User: The target is the major capsid protein of a phage from Verrucomicrobiota, possibly just one domain: MNPNTLKQIEKDIAALAKTLFKQFAKQAEADGKAFLETTKAQTEEWLQELAAGEISEKNFESLVRGERDLAEMTALKQAGLAQVSIDTFTRGVIDIIVNAALAAI
The starting binder is a nanobody: QVQLQESGGGLVQAGGSLRLSCAGSGRDFSKFIMAWFRQAPGKEREFVSSIARKGNYTVYRDSVKGRFTIARDNAANAVYLQMNSLKPEDTAVYYCAAIDRRTGRRYWGQGTQVTVSS

Predicted structure:
């Protein structure tokens, strides 16, 4: 993904973190950006496959959402946040990534 | 639904250039990913390049990066492939394709022959 798309994703992650976690927003932002960093190379490969017509938009979304299992969210876990809150944030980060990637093409 | 016609193929010496065009009718191109594929005799059709609906995202096969440029003109319902520094291994029939991003459905042109002599 190009640098402008990645910067927009990071901005949206920061905004989501502030919305969901107030005093833990910095921990959430760090965890969300770490998740982006872990997943961005594979997401770009699938975006290229979508752009080449090898997979559908639905397939792309399903593949990217399957990366949820790679989310460590270490800072939020260490801060003692409930797993349901961490899962809500993780889904929100994935939505941000999917929407930004699809919008870029 | 979508009808595609390629043009601009021909015979060229290695190191030369060609510009392929693909003209569409029947439906608005702006809704499709546009792509070029090629097929050499006895080989499977292979991806060459694609360009997103808005023209802001391109994909190239590694062997053509830096030599080929895809572009689109949605107002003209056209897509182009500028091919520079041509090599004999670029010899193939080149096909234009329109790809529905949501479904993956592909619409094909009839192809244009490109022959690169050494």
């Amino acid at each position: 993904m190009n640098p402008n798309t990645l910067k927009q994703i990071e901005k949206d992650i920061a905004a989501l973190a502030k919305t969901l976690f107030k005093q833990f927003a910095k921990q959430a932002e760090a965890d969300g950006k770490a998740f982006l960093e872990t997943t961005k190379a594979q997401t770009e490969e699938w975006l290229q496959e979508l752009a080449a017509g090898e997979i559908s938009e639905k397939n792309f979304e399903s593949l990217v959402r399957g990366e949820r299992d790679l989310a460590e969210m270490t800072a939020l876990k260490q801060a003692g946040l409930a797993q349901v809150s961490i899962d809500t944030f993780t889904r929100g980060v994935i939505d941000i990534i999917v929407n930004a990637a699809l919008a870029a093409i | 639904q979508v009808q595609l016609q390629e043009s601009g193929g021909g015979l060229v010496q290695a190191g030369g250039s060609l510009r392929l065009s693909c003209a569409g009718s029947g439906r608005d191109f702006s809704k499709f990913i546009m792509a070029w594929f090629r097929q050499a005799p006895g080989k499977e059709r292979e991806f060459v390049s694609s360009i997103a609906r808005k023209g802001n995202y391109t994909v190239y096969r590694d062997s053509v990066k830096g030599r080929f440029t895809i572009a689109r003109d949605n107002a003209a319902n056209a897509v182009y492939l500028q091919m520079n520094s041509l090599k004999p291994e670029d010899t193939a029939v080149y096909y234009c394709a329109a790809i529905d991003r949501r479904t993956g459905r592909r619409y094909w042109g009839q192809g244009t022959q490109v022959t690169v002599s050494s």
How does it sit?

Advisor: All structures and outcomes here are computed from predicted interfaces, not measured. Numbering is sequential along each chain, without an antibody scheme.

The nanobody covers two helices and a loop. Its Ile33, Phe47 and Ile99 rest on the target's Ala51, Ala52 and Gly53, respectively. Binder Ser50, Asn56 and Arg106 hydrogen-bond to the backbone of target Ala51, Ala104 and Gly53, in that order. Binder Tyr57 hydrogen-bonds to target Glu44 and lies against Leu47, Ala51 and Ile105, while binder Arg101 forms a salt bridge with target Glu57.

User: What does R101Y+R106K do in CDR3?

Advisor: It is predicted to improve binding. Binder Tyr101 gives up arginine's salt bridge and its hydrogen bonds to target Leu102 and Ile105, but keeps the backbone pairing with Glu57 and the packing on Leu50, Glu57 and Ile105. A ring plausibly suits this largely nonpolar patch. Binder Lys106 still hydrogen-bonds to target Gly53 and now also rests against it. Elsewhere, binder Ile33 and Arg53 gain contacts with target Ile105, while binder Asn56 loses its hydrogen bond. The edits share the credit and enter the parent sequence.

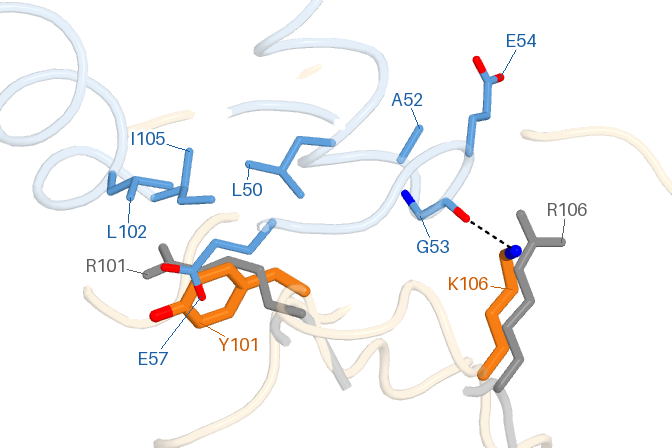
R101Y+R106K, with old side chains gray, new ones orange, and target residues including Leu50, Gly53 and Glu57 blue. These views use one predicted model apiece and draw its polar contacts as dashes; the text counts only contacts that most of the models share.

User: And S50G+V59A in CDR2?

Advisor: That is predicted to be very harmful, leaving no reliable pose. Glycine lacks the hydroxyl with which binder Ser50 bonds to target Ala51, and alanine shortens binder Val59, which leans on target Gln48. Either loss could matter.

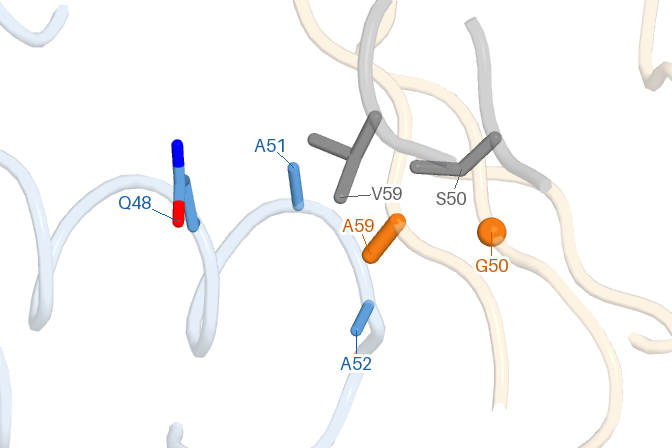
S50G+V59A beside target Gln48, Ala51 and Ala52.

User: What about N56D+I99A?

Advisor: The pair is predicted to impair binding severely, and the nanobody's placement becomes uncertain. Binder Asn56 only grazes target Ala104, whereas binder Ile99 covers target Ala52 and Gly53. Lost nonpolar cover is a plausible cause, though the added charge may contribute.

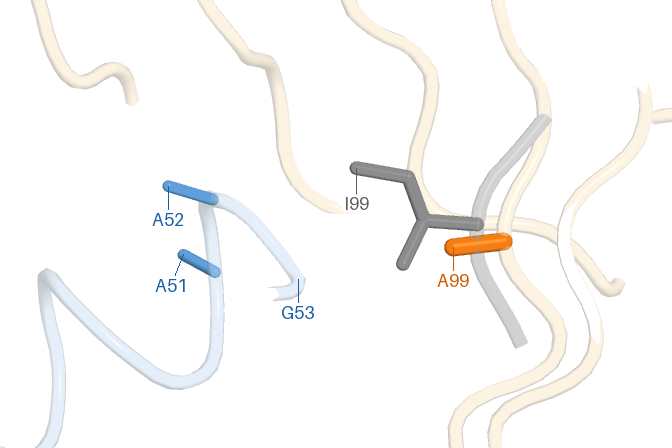
I99A overlaid on the parent's pose, near target Ala51, Ala52 and Gly53.

User: How does R102I fare alone?

Advisor: It is predicted to be strongly harmful, with no dependable pose. Binder Arg102 pairs backbone to backbone with target Glu57, which isoleucine could also do, so that contact doesn't explain it. Perhaps the positive charge or unbranched shape matters.

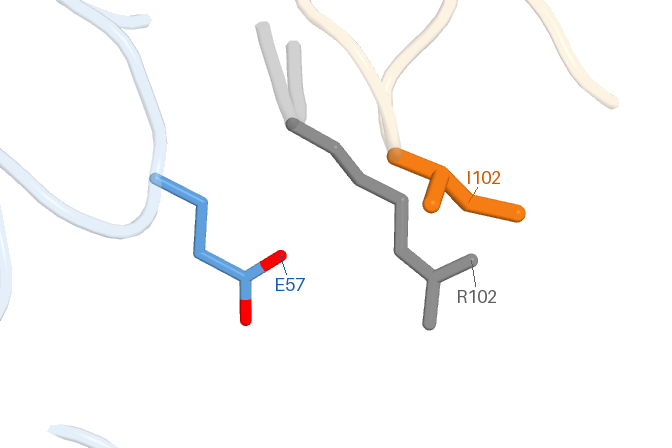
R102I overlaid on the parent's pose, beside target Glu57.

User: And S50G+Y101F?

Advisor: These edits are predicted to impair binding greatly, and no convincing complex emerges. Phenylalanine retains the ring that binder Tyr101 sets against target Leu50, Glu57 and Ile105. Suspicion falls on again losing binder Ser50's hydrogen bond, although neither edit is isolated.

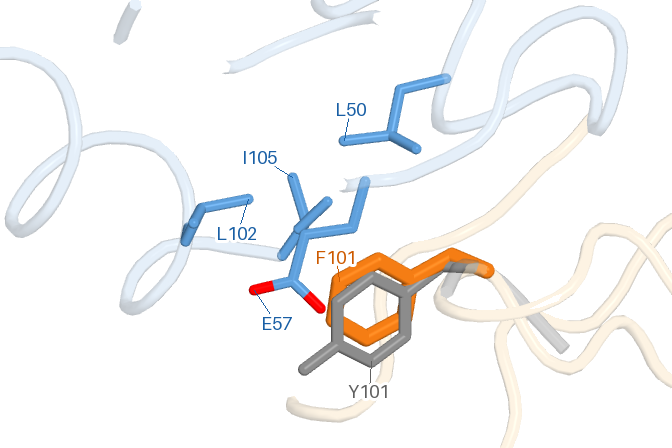
Y101F with target Leu50, Glu57, Leu102 and Ile105.

User: What happens with V59K+R102H?

Advisor: The variant is predicted to be very harmful and has no trustworthy pose. A long, charged lysine replaces the binder's compact valine against target Gln48, and a mostly neutral histidine replaces its arginine beside target Glu57. Either could be responsible.

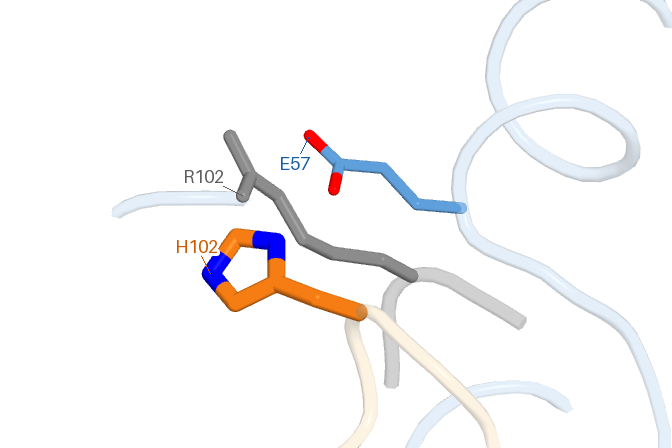
R102H next to target Glu57.

User: What about S50Y+R53V?

Advisor: It is predicted to impair binding sharply, with the pose left unresolved. Tyrosine may crowd the spot where binder Ser50 meets target Ala51. Valine, meanwhile, lacks the reach and side-chain donors of binder Arg53, which packs against and hydrogen-bonds to target Ile105.

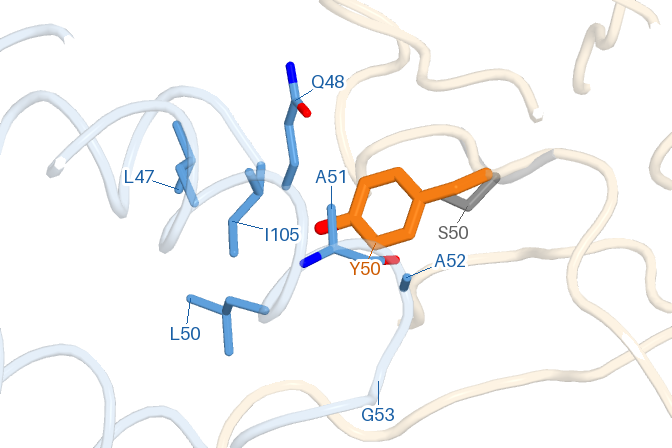
S50Y overlaid on the parent's pose, near target Leu47, Ala51 and Ala52.

User: And R102H+G104Y?

Advisor: This too is predicted to be highly harmful, without a credible pose. Binder Gly104 skims target Gly53, Ile55 and Ser56, perhaps leaving too little room for a ring. Replacing binder Arg102 could also account for the result.

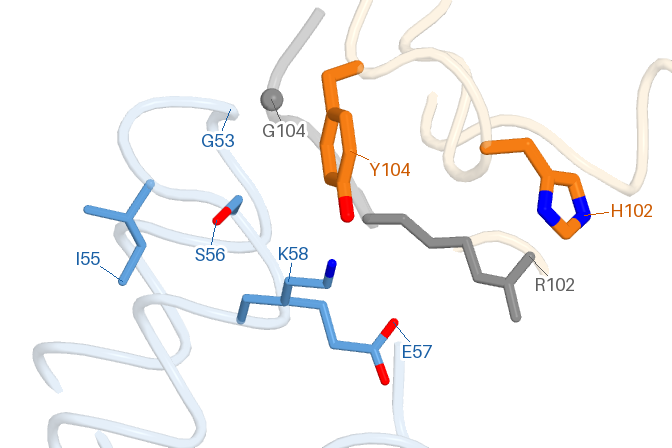
R102H+G104Y overlaid on the parent's pose, along target Gly53, Ile55, Ser56 and Glu57.

User: How about I33Y+R53F?

Advisor: The two aromatics are predicted to impair binding severely, and the docking is uncertain. In CDR1, binder Ile33 fits against target Ala51 and Ile105, where tyrosine may be too bulky. Phenylalanine cannot supply binder Arg53's side-chain hydrogen bond.

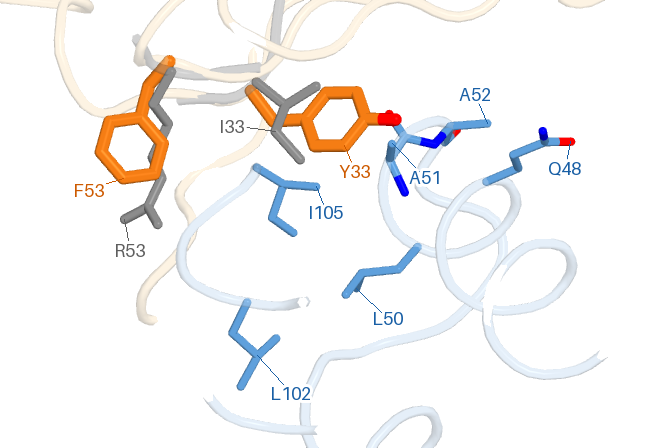
I33Y+R53F overlaid on the parent's pose, near target Ala51, Leu102 and Ile105.

User: What does R53S+T103Q do?

Advisor: It is predicted to be very harmful, again lacking a reliable pose. Binder Thr103 merely brushes target Ser56, so shortening binder Arg53, which grips target Ile105, seems the likelier cause. The glutamine's role remains untested on its own.

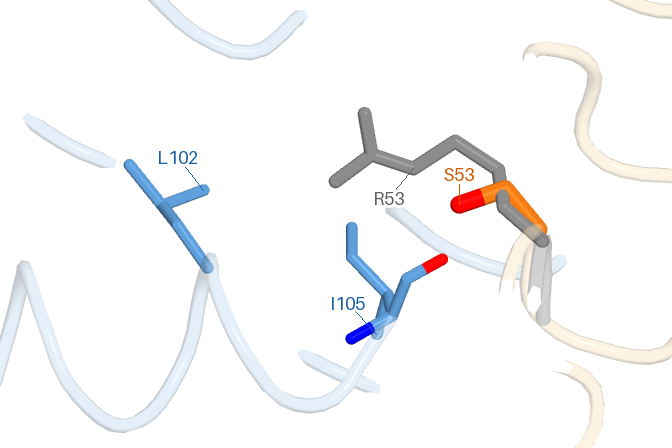
R53S overlaid on the parent's pose, beside target Leu102 and Ile105.

User: And D28T+N56G?

Advisor: This pair is predicted to be helpful. Binder position 28, in CDR1, has no lasting target contact either way, and Gly56 drops the binder's faint touch on target Ala104. The contacts don't explain the gain, though glycine may ease the CDR2 turn. Both edits join the parent sequence.

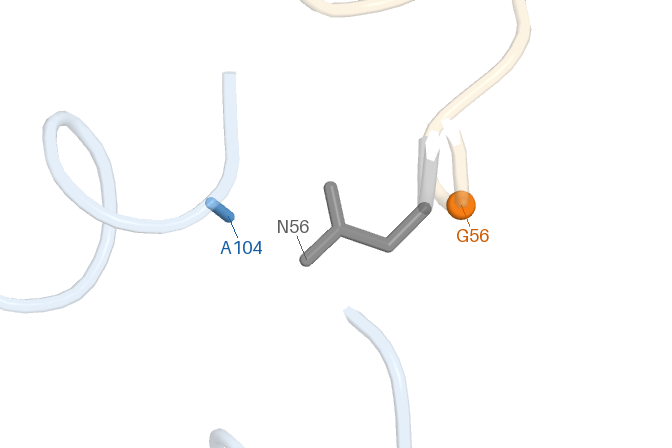
N56G near target Ala104.

User: What about G104A?

Advisor: It is predicted to improve binding. Where binder Gly104 only skims the target's loop, alanine settles against target Gly53. A methyl group probably fills a small gap that would not admit tyrosine. The parent sequence takes this edit.

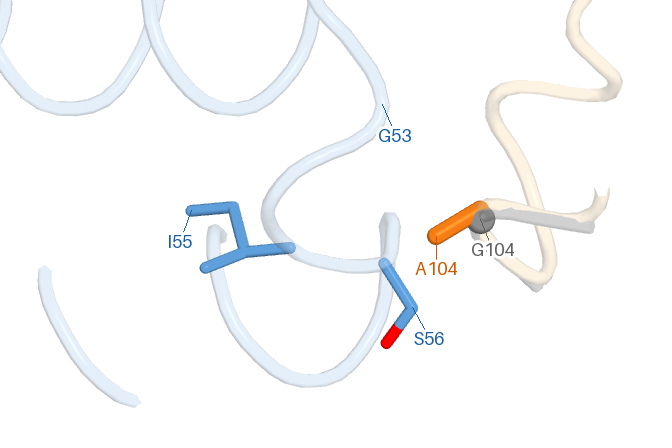
G104A facing target Gly53, Ile55 and Ser56.

User: And Y101R+A104G?

Advisor: Restoring those starting residues is predicted to be strongly harmful. Binder Arg101 regains the salt bridge to target Glu57 and a hydrogen bond to Leu102, but the backbone pairing with Glu57 disappears. Binder Gly104 hardly reaches target Gly53, and binder Ile33 loses target Ile105. The salt bridge apparently cannot offset the poorer fit.

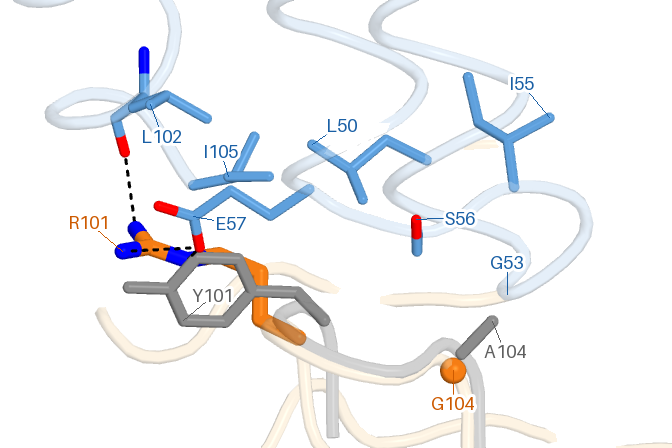
Y101R+A104G with target Leu50, Gly53, Glu57 and Ile105.

User: How does I33Y+R102Q fare?

Advisor: It is predicted to impair binding greatly, and the nanobody docks differently. Binder Tyr33 leaves target Ala51 and Ile105 for Glu45, Trp46 and Glu49, hydrogen-bonding to the last. Binder Gln102 loses the pairing with target Glu57 and just grazes Asn59. Both positions may help hold the original pose.

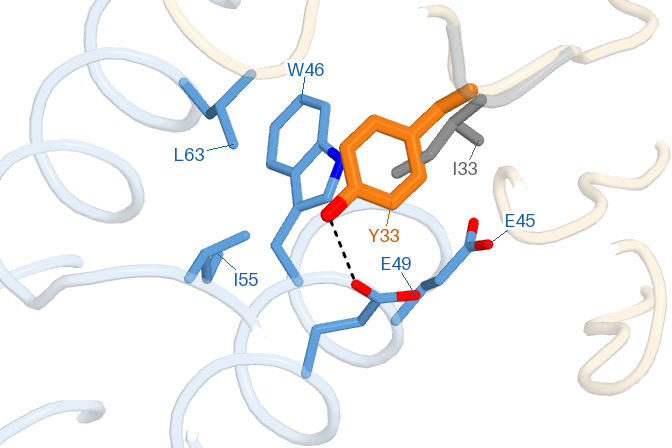
I33Y with the parent overlaid on the new pose, near target Glu45, Trp46 and Glu49.

User: What about S50Y+Y57Q+V59T?

Advisor: The trio is predicted to be very harmful, and the pose shifts. Binder Tyr50 rests on target Ala51 without serine's hydrogen bond. Binder Gln57 bonds to target Asn2, abandoning Glu44 and the ring's nonpolar contacts, while binder Thr59 scarcely meets target Gln48. Binder Phe47 and Ile99 lose contacts too, suggesting that CDR2 helps seat its neighbors.

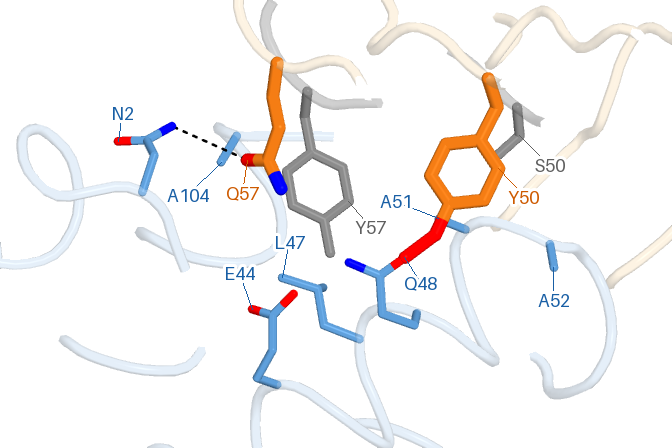
S50Y+Y57Q among target Asn2, Glu44, Leu47 and Ala51.

User: And A52Y+R53L?

Advisor: It is predicted to impair binding substantially. Binder Tyr52 adds target Ala51 and Ala104 to alanine's contact with Ile105, and binder Val59 gains target Ala51. However, binder Leu53 loses arginine's hydrogen bonds to target Ile105. Binder Ile33, Tyr57 and Arg102 also shed contacts, so the ring may wedge the surfaces apart.

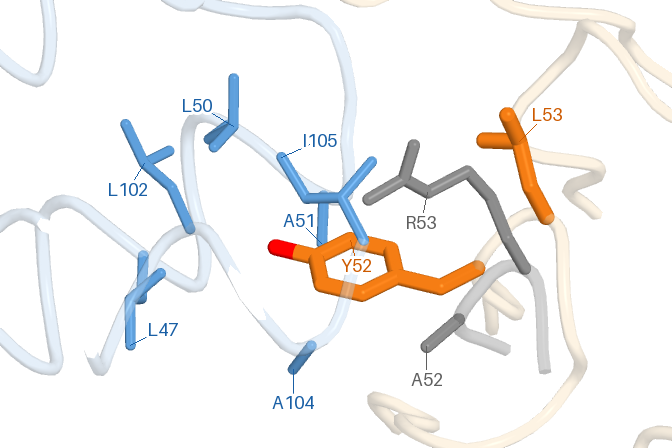
A52Y+R53L near target Ala51, Ala104 and Ile105.

User: What does I33V+A52G+R105E do?

Advisor: It is predicted to be helpful. Binder Val33 keeps isoleucine's contacts with target Ala51 and Ile105, binder Gly52 loosens alanine's touch on Ile105, and binder position 105, in CDR3, has no persistent contact before or after. Smaller side chains may allow closer seating, but the contacts don't establish that or single out an edit. All three enter the parent sequence.

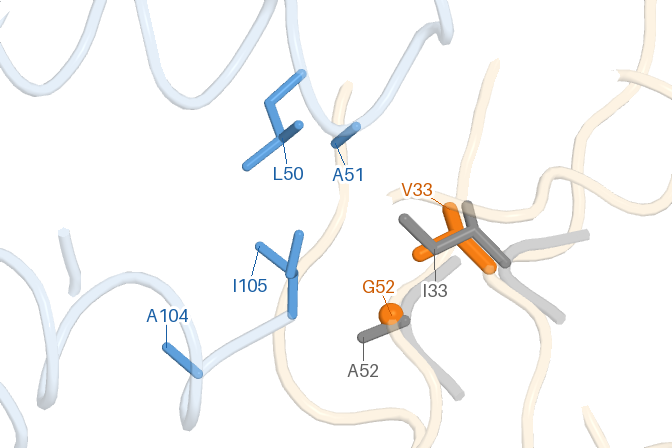
I33V+A52G beside target Leu50, Ala51, Ala104 and Ile105.

User: Which design is best overall, and what does this target want?

Advisor: The best carries D28T+I33V+A52G+N56G+R101Y+G104A+R105E+R106K: QVQLQESGGGLVQAGGSLRLSCAGSGRTFSKFVMAWFRQAPGKEREFVSSIGRKGGYTVYRDSVKGRFTIARDNAANAVYLQMNSLKPEDTAVYYCAAIDYRTAEKYWGQGTQVTVSS
It is predicted to bind far better than the starting design, with a confidently modelled interface.

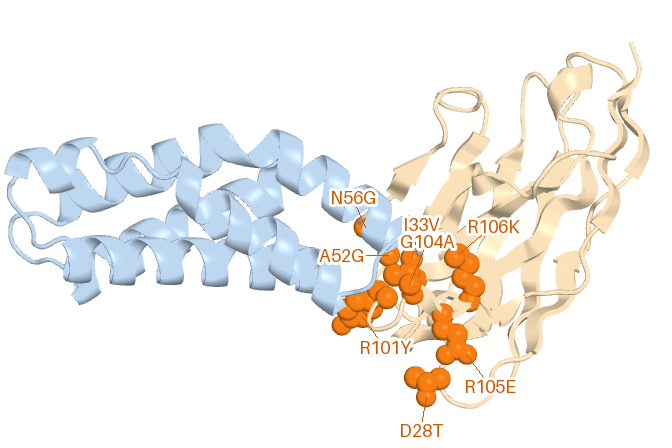
The final complex, with the target pale blue, the binder pale orange and side chains that differ from the start as orange spheres.

The predictions favor close nonpolar packing around the target's Ala51, Ala52, Gly53 and Ile105, supported by hydrogen bonds to its backbone. On the binder, packing comes from aliphatic Val33 and Ile99, aromatic Phe47, Tyr57 and Tyr101, and Val59 against target Gln48. The binder's Ser50 bonds to target Ala51, its Arg53 to target Leu102 and Ile105, and its Lys106 to target Gly53. Binder Tyr101 and Arg102 pair with target Glu57's backbone, and binder Tyr57 bonds to target Glu44.

Small side chains are favored at binder positions 52, 56 and 104, with alanine ahead of glycine at 104. The predictions argue against rings at binder positions 33, 50, 52 and 104, and against replacing its Ser50, Arg53 or Arg102. Only the preferences for Ala104 and Arg102 rest on single edits, so the others are less certain.